Interviewer: The target is an ankyrin repeat domain-containing protein from an unclassified Mesorhizobium.

Its sequence is: MRIIKIFSVISITAIISGYCDRGGDLFDAIISKNTDKAEAALKSGYDANCTTTDGVTPLLAAVNGKDISMVELILKYNGNPNTTYGGASPLYFAAIANCVECAQKIISYGGRFLADPVQISYLKNYKHTESAFWQSIISKDSKKN

The starting minibinder is: SKKSLRKKRKILRKLFRILRKIMKIQREIEEVKKDKGSDKKELKKLKKQLSQLEVKLEELRAEYDELNKEDD

Co-folded model of the target and the binder:
Amino acid sequence: MRIIKIFSVISITAIISGYCDRGGDLFDAIISKNTDKAEAALKSGYDANCTTTDGVTPLLAAVNGKDISMVELILKYNGNPNTTYGGASPLYFAAIANCVECAQKIISYGGRFLADPVQISYLKNYKHTESAFWQSIISKDSKKN
Amino acid sequence: SKKSLRKKRKILRKLFRILRKIMKIQREIEEVKKDKGSDKKELKKLKKQLSQLEVKLEELRAEYDELNKEDD
Repeated sequence: MRIIKIFSVISITAIISGYCDRGGDLFDAIISKNTDKAEAALKSGYDANCTTTDGVTPLLAAVNGKDISMVELILKYNGNPNTTYGGASPLYFAAIANCVECAQKIISYGGRFLADPVQISYLKNYKHTESAFWQSIISKDSKKN
Repeated sequence: SKKSLRKKRKILRKLFRILRKIMKIQREIEEVKKDKGSDKKELKKLKKQLSQLEVKLEELRAEYDELNKEDD
């Protein structure tokens, strides 16, 4: 959680809530589903792994929007398929959103299902996770035993 | 539209903040169960907080999904 020794005050004044970049261009492109604008931002050198003050990444936002094209774009520009939010990986949030294609893209780029037992138990409250697809992902963990 | 974008931005921010709180409370509930298992007063408090957050999450998810339909 450490930020600059001098204080969170700088991070508060410099960050508009919900944005990853200085102008909000990448994050706004993602939530507006504007793939061309998002790609232009990424090509100009914007960090595919930036975070908001709340810890939200481009990949997580795209998964929440179920935007498969955006998910793949972010992954192509080195978005980390295994970064965590609250200890859970993007595959966990794909399961919450019931985005099978998001999950398939994330897996194809080396994403793994990461969640603790409490998070897994909570995820099972979502009826769609009973499907064979989600059960195969949830039952596989990095340790497998 | 600019109005839709501002709404989606706000909802997305709130949605992930609530998810984070839910994750924290789920862990707190498990810690209380491990330590005492029968601290019913603390468990009732935490479960009430969790339920309130789950309602808000469902409301935000529904609103966000509605805005996504408008953008199609």

Designer: Every structure and outcome here is a computed prediction, untested by experiment.

Interviewer: Judge the candidate with binder mutations R17S and E54L: does predicted binding drop?

Designer: Yes, it drops. R17, on the binder's first helix, forms a salt bridge with target D54, while E54, on the second, hydrogen-bonds to target Y122. Serine lacks the charge and leucine's side chain cannot hydrogen-bond, so either loss could matter. The new complex is too uncertain to inspect, and the starting design stays.

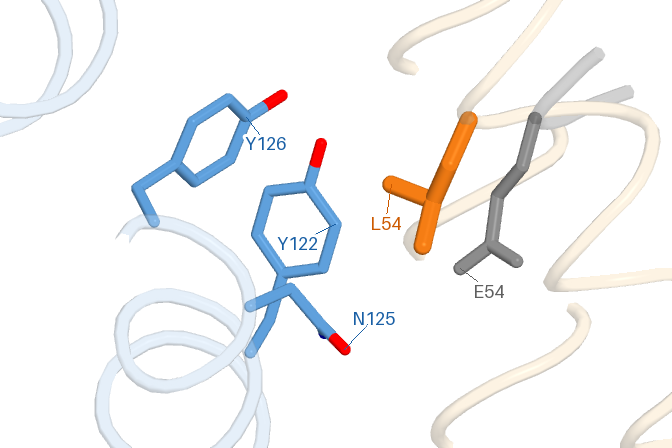
Binder mutation E54L is shown with the old side chain in gray, the new one in orange, and target Y122, N125 and Y126 in blue. The close-ups each come from a single predicted structure, whose polar contacts are dashed; the discussion ignores those that don't recur across predictions.

Interviewer: Is R61E predicted to make a poorer binder than the running best?

Designer: Yes, a poorer one, so it is dropped. R61, on the binder's second helix, hydrogen-bonds to target N64. Glutamate is shorter and cannot donate that bond, a plausible cause, though its own placement is unreliable.

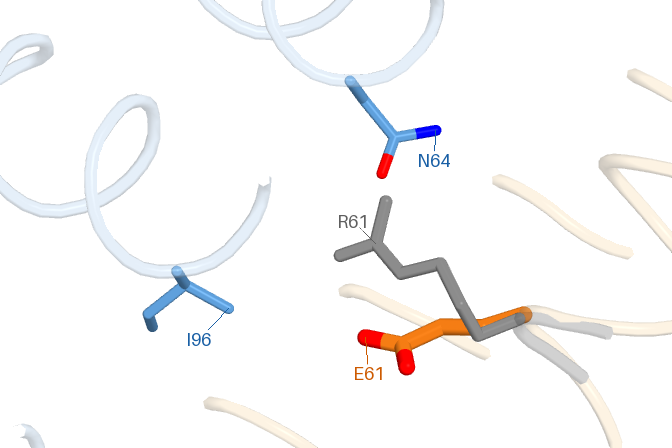
R61E appears beside target N64 and I96.

Interviewer: Tell me whether F16M with E54W improves predicted affinity.

Designer: No, it falls sharply, and neither is kept. F16, on the binder's first helix, nestles among target V56, L60, N64 and Y85. Methionine may fill that space less well than a flat ring, while tryptophan removes the carboxylate that bonds to target Y122. No dependable structure emerges, and I cannot divide the blame.

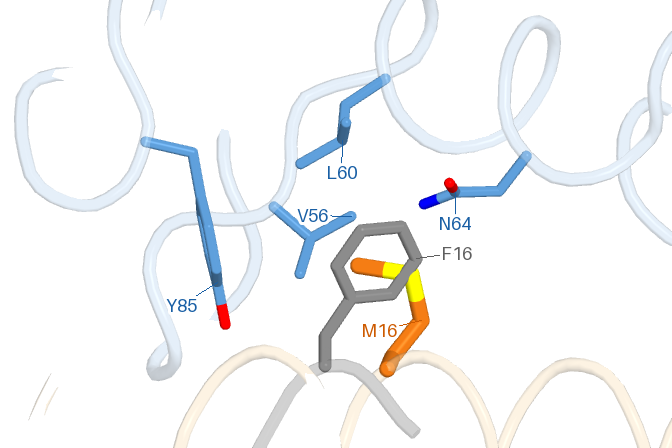
F16M is drawn with target V56, L60, N64 and Y85.

Interviewer: Does K8W cost us anything in modelled binding?

Designer: Yes, binding weakens, so lysine stays. K8, early in the binder's first helix, only grazes target I31. Tryptophan may be too bulky there, but the model gives no trustworthy arrangement in which to check.

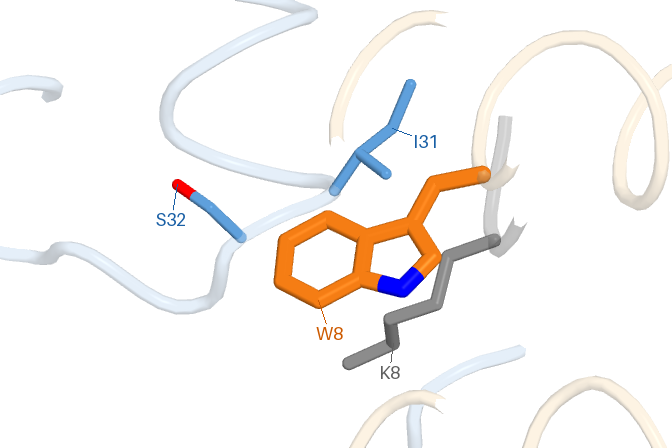
K8W is shown with target I31 and S32.

Interviewer: Judge Q26M: does predicted binding fall?

Designer: No, it holds about steady. Glutamine and methionine both lie against target V118 and Y122, so one flexible chain seems to stand in for another. Contacts appear elsewhere, including binder L12 with target A61 and binder M23 with target Q119, without a clear benefit. The mutation is not adopted.

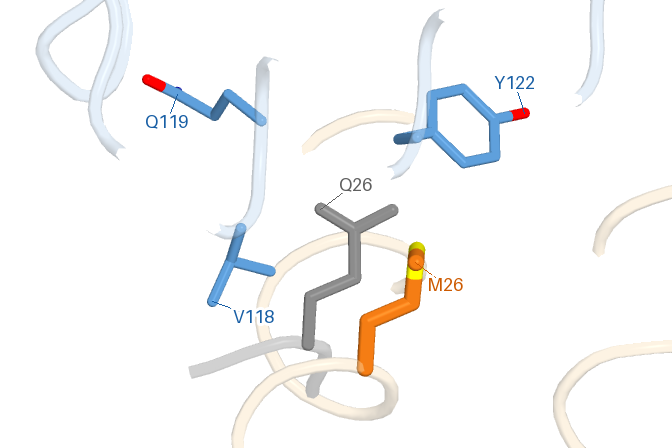
Q26M appears with target V118, Q119 and Y122.

Interviewer: Is the L5M and R13Y candidate expected to bind more poorly than the running best?

Designer: No, about equally. Methionine keeps binder L5's contacts with target D28 and I31 and also reaches S32. Binder R13 only brushes target D54, whereas tyrosine rests against target T52. These additions seem to count for little, and the starting design remains the running best.

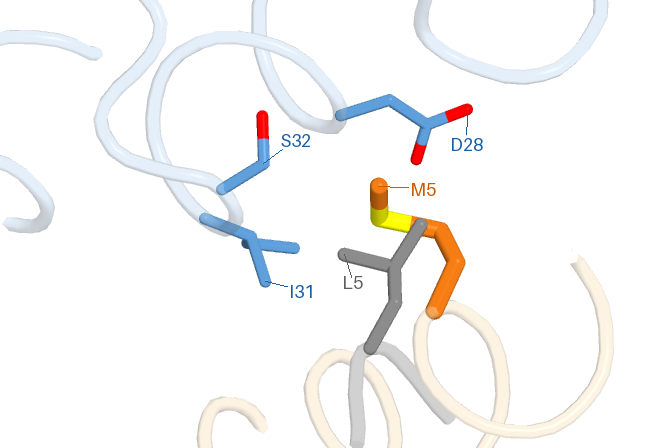
L5M is drawn beside target D28, I31 and S32.

Interviewer: Tell me whether F16Y with Q26Y raises computed affinity.

Designer: No, affinity drops, and both are set aside. F16Y brings a hydroxyl to the greasy patch around target V56 and L60, while Q26Y puts a large ring where glutamine meets target V118 and Y122. Either could fit badly, but the new contacts are unresolved.

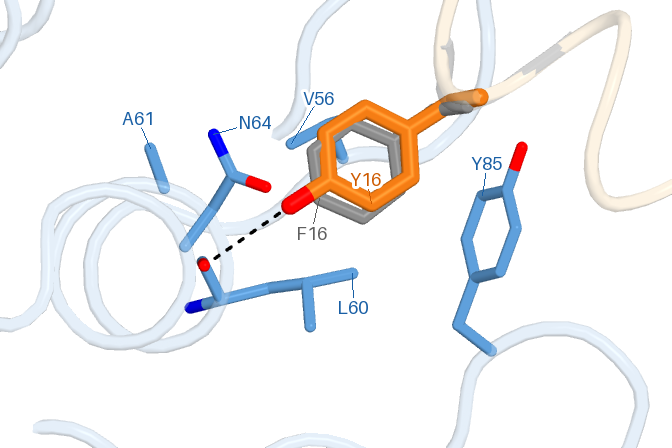
F16Y is shown with target V56, L60, A61, N64 and Y85.

Interviewer: Does pairing R13H with F16Y cost any predicted binding?

Designer: Yes, it weakens, and neither is kept. The binder cannot be placed reliably. Since binder R13 hardly meets target D54, and both F16Y candidates do worse, I suspect the hydroxyl is costly to bury near target V56 and L60. Neither candidate isolates it, though.

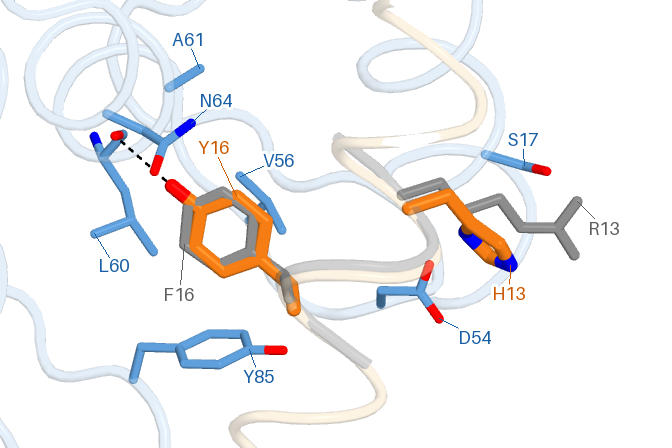
F16Y and R13H appear with target S17, D54, V56, L60, A61, N64 and Y85.

Interviewer: Judge L5M with Q26I: does modelled binding drop?

Designer: No, it climbs, making this the running best. Isoleucine keeps glutamine's contacts with target V118 and Y122 and adds Q119, while binder M23 gains target Y85. Binder M5 touches target I31 but loses leucine's contact with D28. A branched, nonpolar side chain may suit the valine and aromatic ring better than flexible glutamine or methionine does. L5M's earlier neutral showing also points toward Q26I, but the gain belongs to the pair.

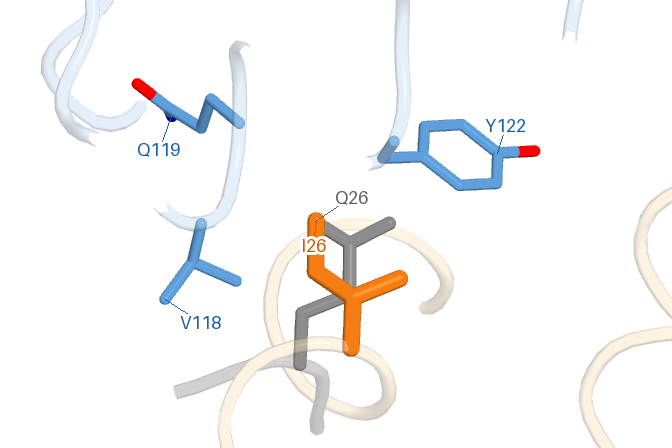
Q26I is drawn with target V118, Q119 and Y122.

Interviewer: Is L19I predicted to be a poorer binder than this running best?

Designer: No, it is a better one, and it carries forward. Binder L19 meets target F93 in the starting design but has no stable contact once L5M and Q26I are in. Isoleucine just skims target Y85 and F93, and binder N68 loses its contact with target K33. The contacts don't explain this gain.

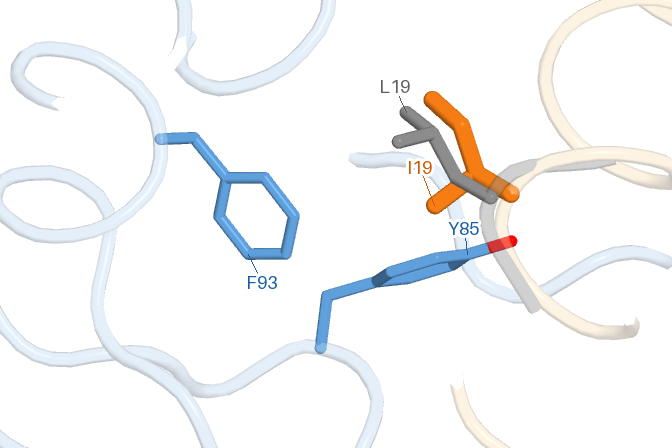
L19I is shown near target Y85 and F93.

Interviewer: Tell me whether I22L with E30L improves expected affinity.

Designer: No, it drops steeply, so both are discarded. Along the binder's first helix, I22 leans on target Y122 and E30 on target V118. Leucine changes the branching at one site and removes a charge at the other. Without a credible model of the complex, I can't say which matters.

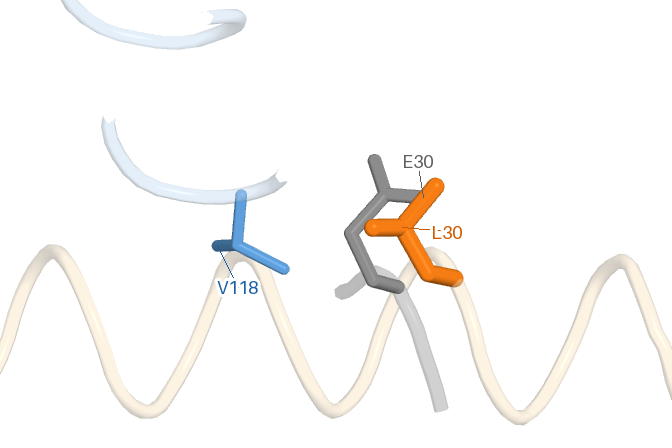
E30L appears beside target V118.

Interviewer: Do I19F and M23T cost us anything in predicted binding?

Designer: Yes, a great deal, and neither stays. Phenylalanine reaches target F93 and I96, making fuller contact than isoleucine. But binder M23 lies across target Y85, G86 and F93, whereas short, polar threonine meets only Q119. The binder's second helix also loses L50's contact with target Y122 and Y64's hydrogen bond to the target I31 backbone. Perhaps the pair shifts how the binder sits.

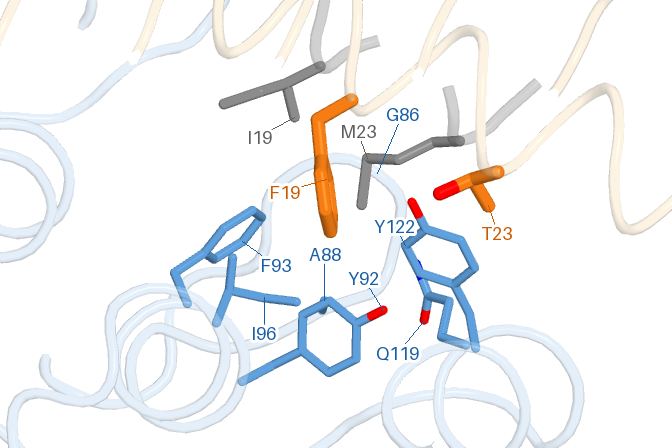
M23T and I19F are drawn with target G86, A88, Y92, F93, I96, Q119 and Y122.

Interviewer: Judge K8M with M23H: does computed binding drop?

Designer: No, it is about level, and the running best stands. Binder M8 touches target I31, as lysine now does. Histidine trades binder M23's contacts for target Y92, Q119 and Y122, including a hydrogen bond to Y92. Binder L12 gains contacts while E30, L50 and E54 lose some, so the changes may cancel.

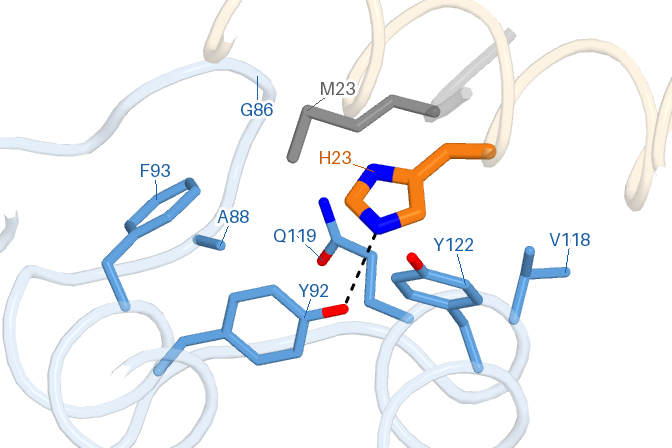
M23H is shown with target G86, A88, Y92, F93, V118, Q119 and Y122.

Interviewer: Is L15A with E54R modelled as a poorer binder than the running best?

Designer: Yes, far poorer, so neither is retained. Alanine gives up binder L15's faint contact with target N64. Arginine still lies against target Y122 and bonds to the target N125 backbone, but glutamate's hydrogen bond to Y122 is gone. That loss or the charge reversal could be responsible, as could removing leucine's bulk.

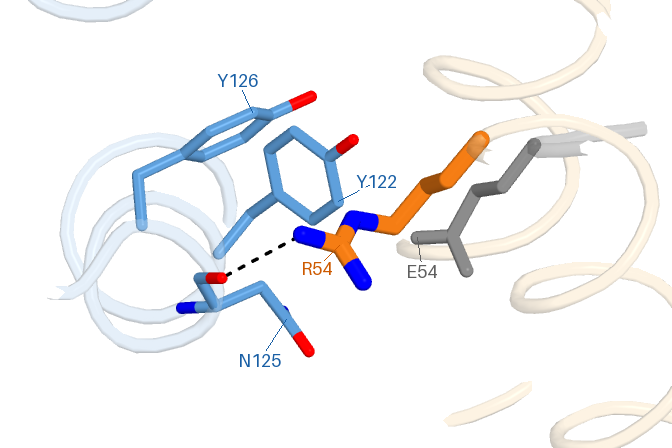
E54R appears with target Y122, N125 and Y126.

Interviewer: Tell me whether R20F with E54R improves predicted affinity.

Designer: No, it falls a long way, and the running best is unchanged. Binder R20 rests on target Y85, near target D54, an acid that should suit arginine better than phenylalanine. E54R again removes the acceptor for target Y122's hydroxyl. The new geometry is uncertain, but every candidate replacing binder E54 has done worse, always alongside another mutation.

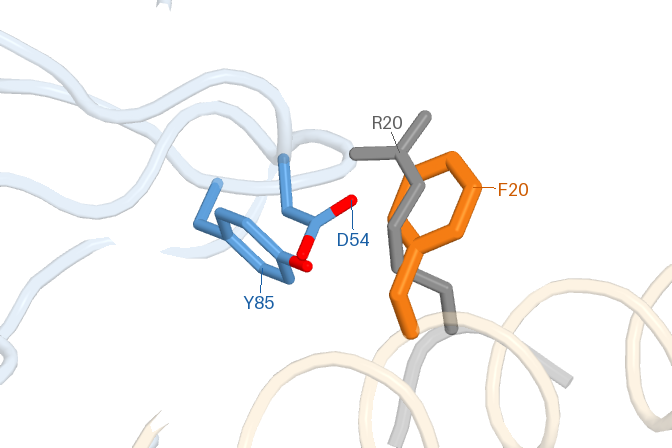
R20F is drawn beside target D54 and Y85.

Interviewer: Do K8I and I11V cost any modelled binding?

Designer: No, they gain binding, and both are kept. Binder I8 extends lysine's contact with target I31 to S32. Elsewhere, binder L12 picks up target F27, and binder N68 picks up target S32. Compact, branched isoleucine may fit here better than tryptophan or a flexible chain. Binder position 11 makes no lasting target contact before or after, though an indirect contribution remains possible.

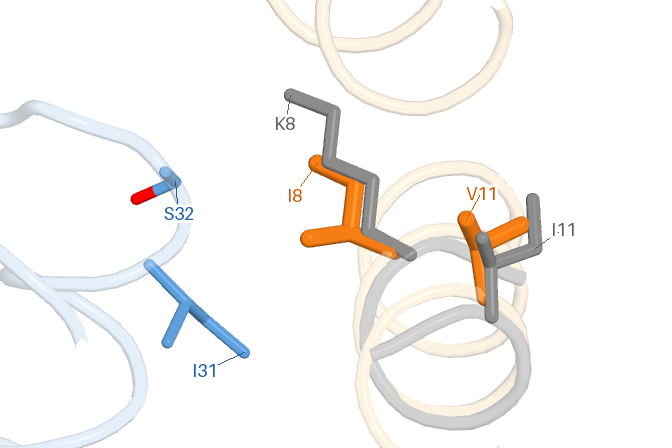
K8I and I11V are shown with target I31 and S32.

Interviewer: Which design is best overall?

Designer: The one carrying L5M, K8I, I11V, L19I and Q26I. It is predicted to bind far better than the start, with a confidently modelled interface.

Its sequence is: SKKSMRKIRKVLRKLFRIIRKIMKIIREIEEVKKDKGSDKKELKKLKKQLSQLEVKLEELRAEYDELNKEDD

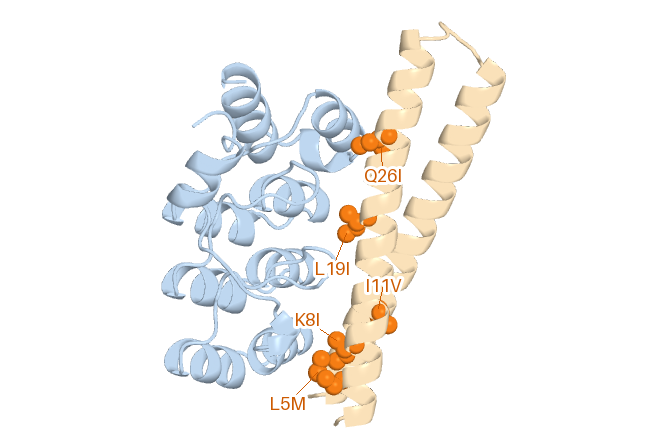
The whole final complex is shown with the target in pale blue, the binder in pale orange, and side chains that differ from the start as orange spheres.

Interviewer: What does this target want from a binder?

Designer: The predictions favor a nonpolar face along the first helix. Binder M5, I8 and L12 gather around target I31, and binder F16 sits among target V56, L60, N64 and Y85. Binder M23 spans target Y85, G86 and F93, while binder I22 and I26 meet target Y122. Isoleucine is favored at binder positions 8, 19 and 26, though only at 19 is its effect isolated.

They also favor keeping the charged side chains around that face. Binder R9, R20 and R27 form salt bridges with target D28, D54 and D116, respectively. From the second helix, binder E54 hydrogen-bonds to target Y122, and binder R61 to target N64.

The clearest binder mutations to avoid are K8W and R61E. Paired mutations also argue, less directly, against replacing F16 or E54, and against combining I22L with E30L or I19F with M23T.